# Editing an antibody Fv against a Deinococcus DUF705 protein

The target, a DUF705 domain-containing protein from Deinococcus, is modelled with this sequence: MTPPPLAVYVDVDETLVRNAGRARIPIPAAIQHVRELAAQGAELYCWSSGGAAYARDSAREVGLEDVFTAFLPKPQVMLDDQPVGTW

The starting antibody Fv is: VH: EVQLQQSGPELVKPGASVKVSCKASGYTFTDYAMYWVKQSHGKSLEWIGYIYPGSGIASYNQKFKGKATLTVDKSSSTAFMHLNSLTSEDSAVYYCARLPDDDSLYLKYWGQGTSVTVSS VL: DIVLTQSPASLAVSLGQRATISCKASQSSTLSSDLLMNWYQQKPGQPPKLLIYAADELESAIPARFSGSGSGTDFTLNIHPVQEEDAATYYCQQQLVDPATFGGGTKLEIK

Predicted starting complex, target first:
Amino acid sequence: MTPPPLAVYVDVDETLVRNAGRARIPIPAAIQHVRELAAQGAELYCWSSGGAAYARDSAREVGLEDVFTAFLPKPQVMLDDQPVGTW
Amino acid sequence: EVQLQQSGPELVKPGASVKVSCKASGYTFTDYAMYWVKQSHGKSLEWIGYIYPGSGIASYNQKFKGKATLTVDKSSSTAFMHLNSLTSEDSAVYYCARLPDDDSLYLKYWGQGTSVTVSS
Amino acid sequence: DIVLTQSPASLAVSLGQRATISCKASQSSTLSSDLLMNWYQQKPGQPPKLLIYAADELESAIPARFSGSGSGTDFTLNIHPVQEEDAATYYCQQQLVDPATFGGGTKLEIK
Repeated sequence: MTPPPLAVYVDVDETLVRNAGRARIPIPAAIQHVRELAAQGAELYCWSSGGAAYARDSAREVGLEDVFTAFLPKPQVMLDDQPVGTW
Repeated sequence: EVQLQQSGPELVKPGASVKVSCKASGYTFTDYAMYWVKQSHGKSLEWIGYIYPGSGIASYNQKFKGKATLTVDKSSSTAFMHLNSLTSEDSAVYYCARLPDDDSLYLKYWGQGTSVTVSS
Repeated sequence: DIVLTQSPASLAVSLGQRATISCKASQSSTLSSDLLMNWYQQKPGQPPKLLIYAADELESAIPARFSGSGSGTDFTLNIHPVQEEDAATYYCQQQLVDPATFGGGTKLEIK
């Protein structure tokens, strides 16, 4: 039985882009790192407190839309039998 | 000092392939993406793609997928661009180029260019 | 793709006068309100040379007679006073929205 791939959740703001006044500037090193994780077989999800559509639009503009399995809002509440830090 | 030295001019027949090289010096080759740009005579510049030499992972402009293949040889600090199935539309000067650092989005260091001429 | 349209395609300017080159983008970026346009100079037989980055930042060792301005989708390169060595083709370029794109170029001649 093959172990599940590494699941990685990637934020948009201050992760894929940095804010510089009125500009939101792509971070090449972060984009590169996401591409490397994908090539290694990681399962990638993009999420943002700005919501799923914002996450998808941001990923598309930095050339990563096809790299992510899904786009999600960041949760405000979680229901889980274990604390988030144990995952 | 960052330097990008490209291979010499190529005169090739339609249907053939060509491999353009770009030898890097003056920096750690594996730390920076290498970009490739096409300039057809009398026309603007077109982004082809880039490759990170450390991982060998390339990203392509959709327009050049299937036409161009980017590779690296880490031991010689050399990036390569392979163009296949050449037609007259592939006649151009091709440049390799590099960003100044990991945080900037402009091409500062350029190779001298490699002229590829496809003629019958 | 973001299409960059430069105007004029060519211009002739007398020594010491002002050259003004426009670059307009087909759309803005959802990542920022500005495309932070870059400007390159290219002389025959040479690779492009960076002049201006992030719309208005002057690259080191570039003379102060070059300046960039603009925001959103409308950007301008100004050269004042124009000198003989400024005869070249000028390109705008954006790299904030994949894929990176270049303008069609503006050829500057000294009359």

Numbering runs sequentially along each chain. All structures and binding effects described here come from computation, not experiment.

The site spans two target helices and an extended stretch around Arg22 to Pro26. Heavy-chain CDR-H2 faces target Gln32, Arg35 and Glu36, while CDR-H3 reaches Pro26, Pro28 and Ala29. The light-chain loops cover the extended stretch and target Glu61. Each round edits the template, meaning the best design so far.

## The light-chain loops and their surroundings

Round 1 combines light-chain L31F and L96Q, and the Fv's predicted grip on the target tightens. Leu31 lay against target Val17, Arg24, Ser58 and Glu61, with a backbone hydrogen bond to Glu61. Phe31 keeps Arg24 and trades the rest for Tyr54 and Asp57, plausibly because a ring fits well between arginine and tyrosine.

Gln96 still touches target Pro26 and adds a hydrogen bond to the Arg24 backbone, which leucine's side chain cannot make. Either edit could drive the gain, and both enter the template.

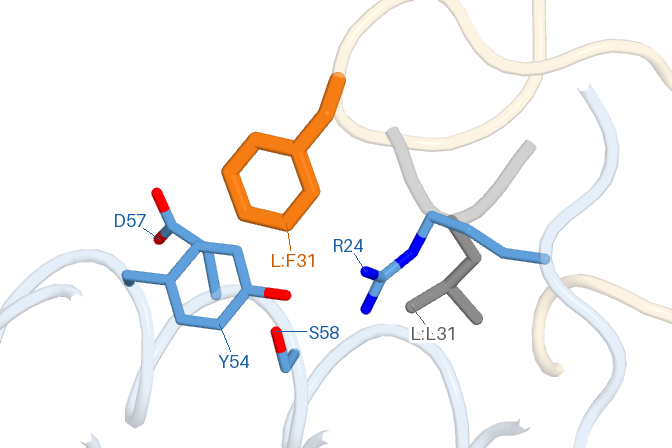
Light-chain L31F near target Arg24, Tyr54, Asp57 and Ser58, with the old binder overlaid on the new pose (old side chain gray, new orange, target blue). These views use one predicted model apiece and draw its polar contacts as dashes; a bond that most other predictions lack is treated as absent in the text.

Round 2 tries light-chain S33G, and with it the binder is expected to underperform the template. Ser33 rests on target Ala23 and Arg24, whereas Gly33 only grazes Arg22. Glycine probably costs both contact surface and loop rigidity, and Ser33 stays.

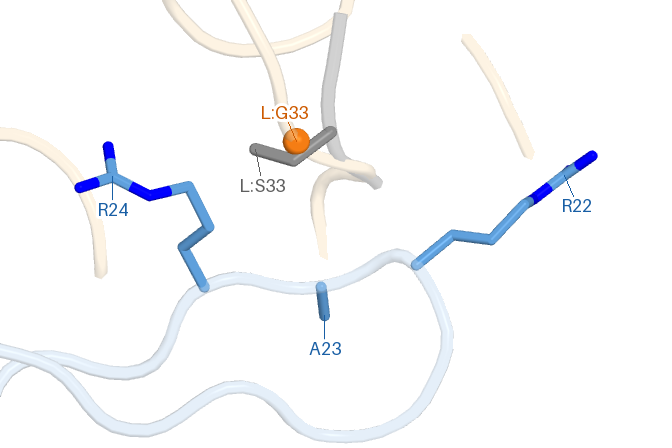
Light-chain S33G beside target Arg22, Ala23 and Arg24.

In round 3, incorporating light-chain D34Y sharply reduces predicted affinity. Asp34 lies against target Arg22, forming a salt bridge and a backbone-to-backbone hydrogen bond. The variant cannot be placed reliably, so its contacts are unknown, but losing the negative charge is a likely cause. The edit is dropped.

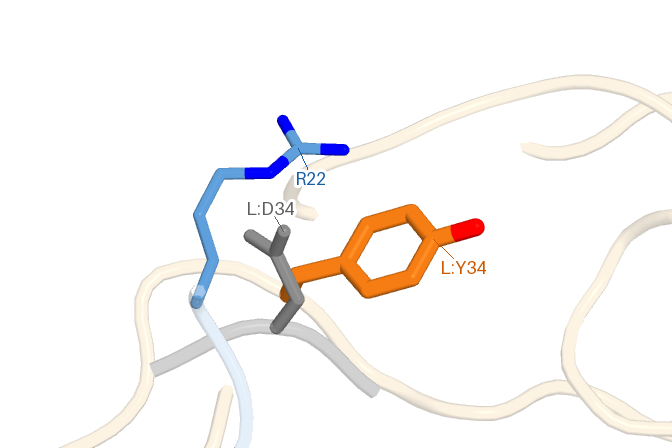
Light-chain D34Y with target Arg22.

Round 4 tests light-chain D34L, and the modelled grip loosens. Leu34 still touches target Arg22, but the salt bridge and backbone bond are gone. Nonpolar contact apparently cannot replace them, so the template keeps aspartate.

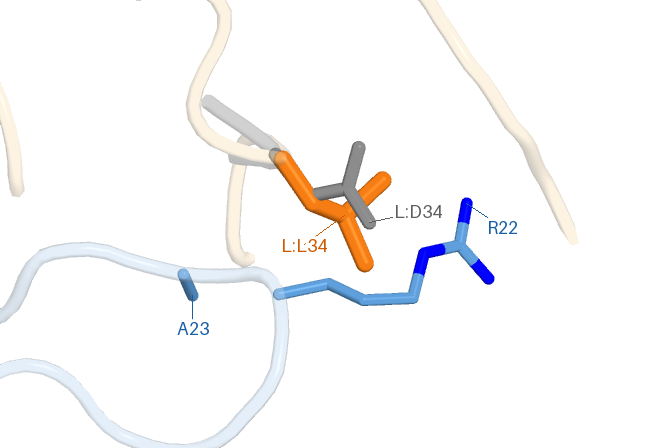
Light-chain D34L next to target Arg22 and Ala23.

Round 5 pairs heavy-chain S104L with light-chain V97L, and the binder is predicted to track the template closely. Ser104 only brushes target Pro28, and Leu104 finds no lasting partner. Leu97 meets target Glu61 just as valine did. Nearby, Glu61 gains contact with light-chain Phe31 but loses its hydrogen bond to light-chain Ser29. Neither edit is kept.

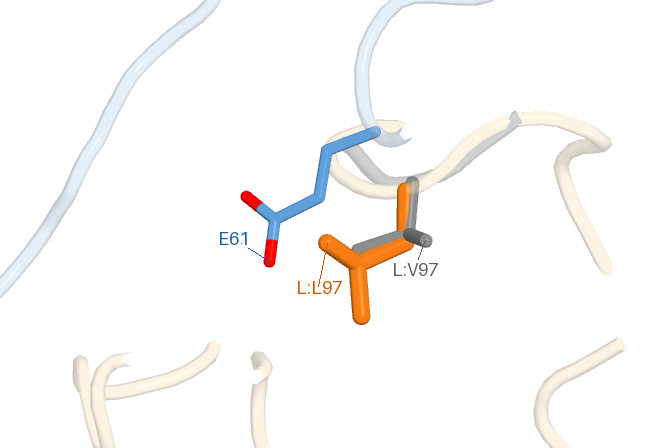
Light-chain V97L alongside target Glu61.

Round 6 introduces light-chain D34G, which greatly reduces computed affinity. No dependable pose emerges, and glycine cannot form the salt bridge to target Arg22. Aromatic, aliphatic and absent side chains all fall short here, suggesting that the charge matters more than size alone. Asp34 remains.

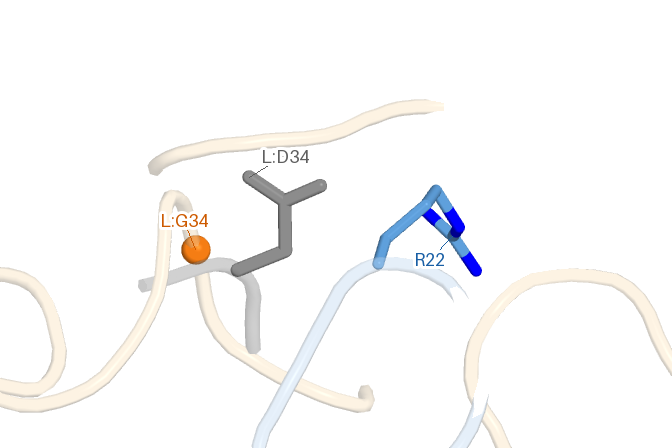
Light-chain D34G with target Arg22.

## The heavy-chain loops and their light-chain partners

Round 7 makes heavy-chain S59Y, and the predicted hold on the target firms up. Ser59 hydrogen-bonds to target Arg35, while Tyr59 instead lies against that arginine and reaches Gly63. A broad ring may gain more from arginine's long side chain than one exposed hydrogen bond does. Tyr59 joins the template.

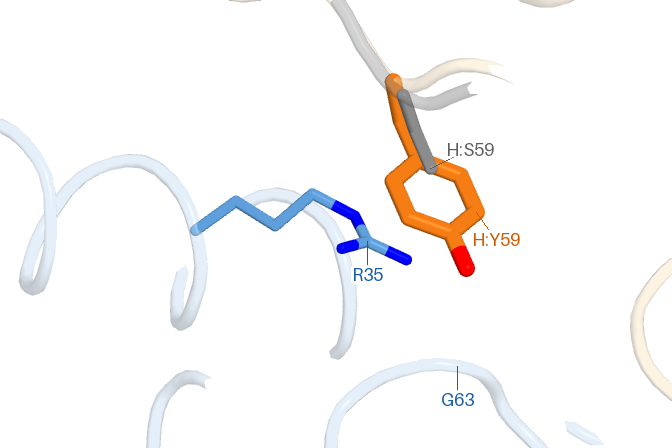
Heavy-chain S59Y near target Arg35 and Gly63.

Round 8 brings in heavy-chain L99D and S104Y, and the binder is expected to fall far behind the template. Leu99 has no consistent target contact and Ser104 hardly any, yet the variant yields no trustworthy pose. The new charge or the added bulk might disturb CDR-H3, but the contacts cannot say. Both edits are discarded.

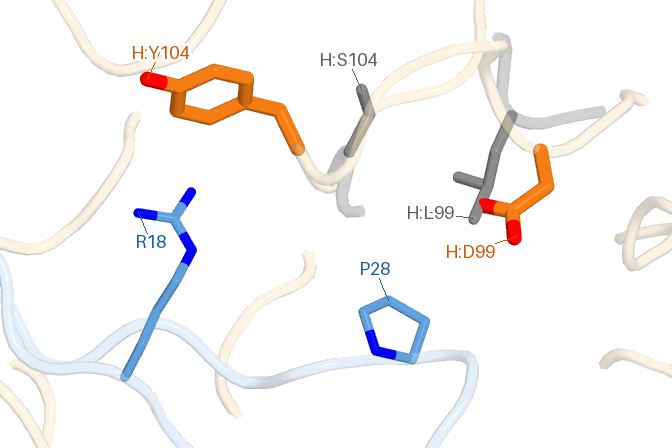
Heavy-chain S104Y and L99D, overlaid on the earlier design's pose, with target Arg18 and Pro28.

In round 9, incorporating heavy-chain S55Y and light-chain F31H lowers predicted affinity. Tyr55 gives up serine's hydrogen bonds to target Gln32 and Glu36, though it still touches Glu36 and bonds to Gln40. His31 retains only target Tyr54, losing Arg24 and Asp57. The smaller, more polar ring may cover this patch less well, but the two effects cannot be separated. Neither edit is adopted.

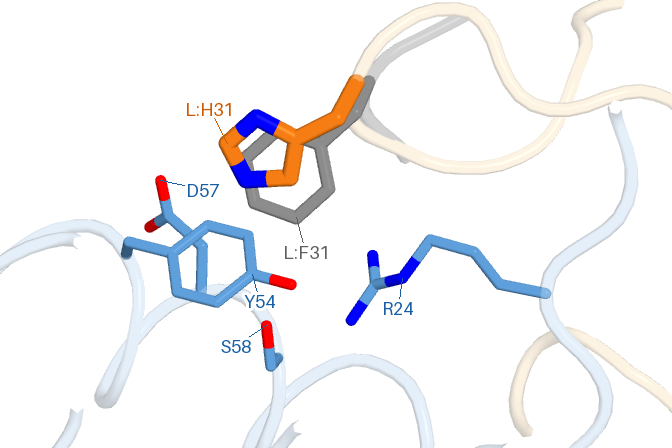
Light-chain F31H among target Arg24, Tyr54, Asp57 and Ser58.

Round 10 tries heavy-chain Y52V, and the modelled grip loosens drastically. Tyr52 leans on target Gln32, and the valine variant has no reliable pose to compare. The ring may be supporting CDR-H2 in this particular template, which stays unchanged.

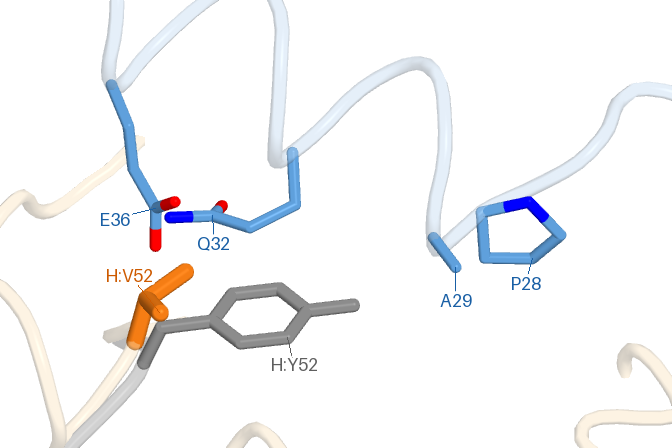
Heavy-chain Y52V, overlaid on the earlier design's pose, with target Pro28, Ala29, Gln32 and Glu36.

Round 11 combines heavy-chain Y59F and light-chain T30S, and the binder is predicted to trail the template badly. Phe59 keeps target Arg35 but no longer reaches Gly63. Ser30 preserves both of threonine's hydrogen bonds to target Glu61. Removing just a hydroxyl and a methyl changes too few contacts to explain so large a drop. Both edits are set aside.

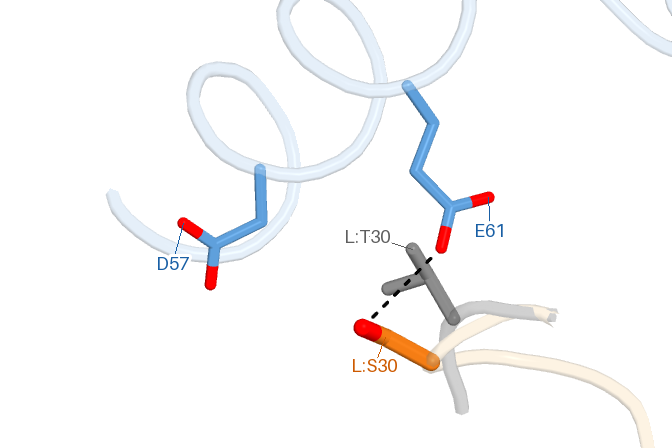
Light-chain T30S beside target Asp57 and Glu61.

## CDR-H2 and CDR-H3 along the Pro28 to Glu36 helix

In round 12, incorporating heavy-chain S55G and L105V boosts computed affinity. Gly55 surrenders serine's hydrogen bonds to target Gln32 and Glu36 and makes no stable contact. Val105 keeps leucine's contacts with target Pro26 and Pro28 and adds Ile25.

Heavy-chain Asp102 also gains a backbone bond to target Ala29, and light-chain Asp34 now touches target Ala23. Smaller side chains may let the loops settle closer, though neither edit can be credited alone. Both are carried forward.

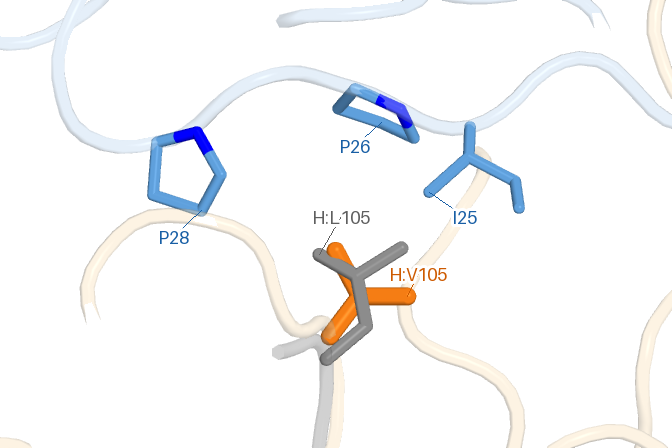
Heavy-chain L105V against target Ile25, Pro26 and Pro28.

Round 13 repeats heavy-chain Y52V on the updated template, and the predicted grip tightens. Where tyrosine touched only target Gln32, Val52 touches Gln32 and Glu36, and heavy-chain Tyr50 gains packing against Gln32 and Arg35. This template differs from that of round 10 only by heavy-chain Gly55 and Val105, so one or both may let the compact valine seat against the helix. Val52 is kept.

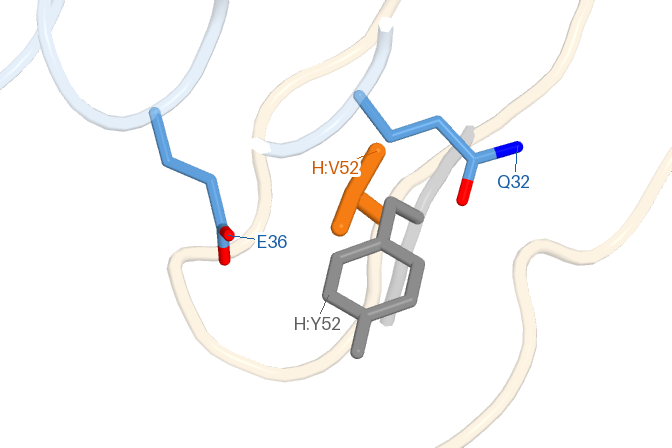
Heavy-chain Y52V next to target Gln32 and Glu36.

Round 14 tests heavy-chain D102E, and the binder is expected to stay level with the template. Both residues touch target Ala29 and bond to it backbone to backbone, an interaction that should depend little on side-chain length. Asp102 stays.

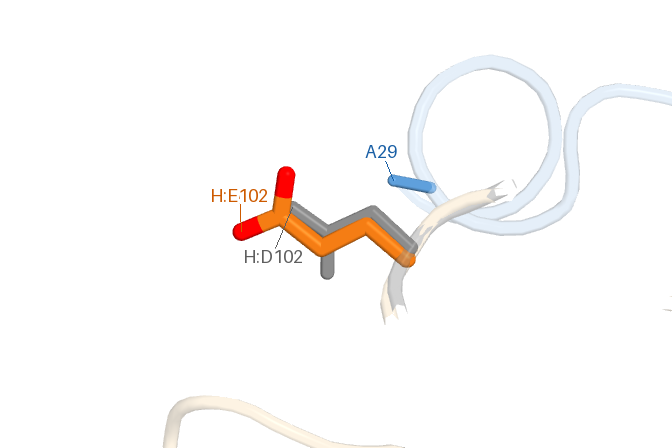
Heavy-chain D102E with target Ala29.

In round 15, incorporating heavy-chain S104M leaves predicted affinity about the same. Serine's faint contact with target Pro28 gives way to a faint one with Arg18. Heavy-chain Asp103 picks up target Pro28 and Ala29 as Asp102 lets go of Ala29, so gains and losses may cancel. The edit is not kept.

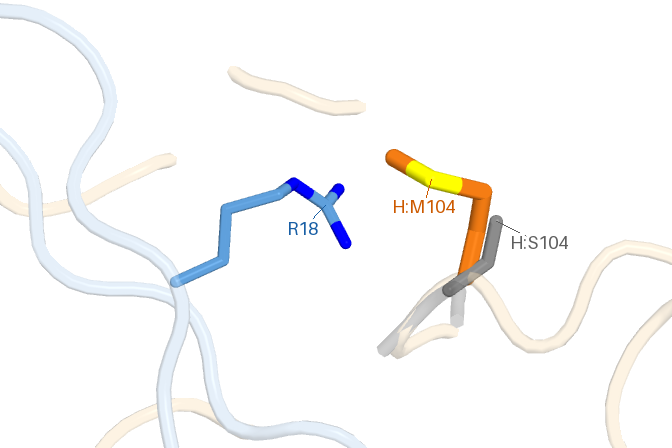
Heavy-chain S104M near target Arg18.

## The whole interface

The best design comes from round 13 and carries heavy-chain Y52V, S55G, S59Y and L105V with light-chain L31F and L96Q. It is predicted to bind far better than the start, in a confidently modelled pose.

Its sequence is: VH: EVQLQQSGPELVKPGASVKVSCKASGYTFTDYAMYWVKQSHGKSLEWIGYIVPGGGIAYYNQKFKGKATLTVDKSSSTAFMHLNSLTSEDSAVYYCARLPDDDSVYLKYWGQGTSVTVSS VL: DIVLTQSPASLAVSLGQRATISCKASQSSTFSSDLLMNWYQQKPGQPPKLLIYAADELESAIPARFSGSGSGTDFTLNIHPVQEEDAATYYCQQQQVDPATFGGGTKLEIK

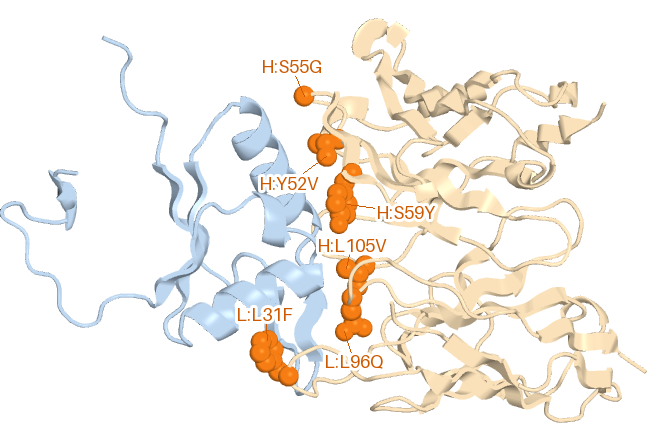
The final complex, with the target pale blue, the binder pale orange and side chains that differ from the start as orange spheres.

On the light chain, the predictions favor Asp34 opposite target Arg22 and serine over glycine at position 33. They also favor, as a pair, Phe31 against target Arg24 and Tyr54 and Gln96 bonding to the Arg24 backbone. Light-chain Ser29, Thr30 and Asp98 supply hydrogen bonds to target Glu61 throughout the final pose's edge.

On the heavy chain, they favor tyrosine at position 59 over target Arg35, alongside Tyr50. Compact Val105 on target Ile25, Pro26 and Pro28 is favored together with Gly55, and Val52 pays off only with that pair in place. Lengthening heavy-chain residue 102 or 104 brings no predicted gain.

The predictions argue most clearly against removing the charge at light-chain position 34. They also disfavor three pairings: heavy-chain L99D with S104Y, heavy-chain S55Y with light-chain F31H, and heavy-chain Y59F with light-chain T30S.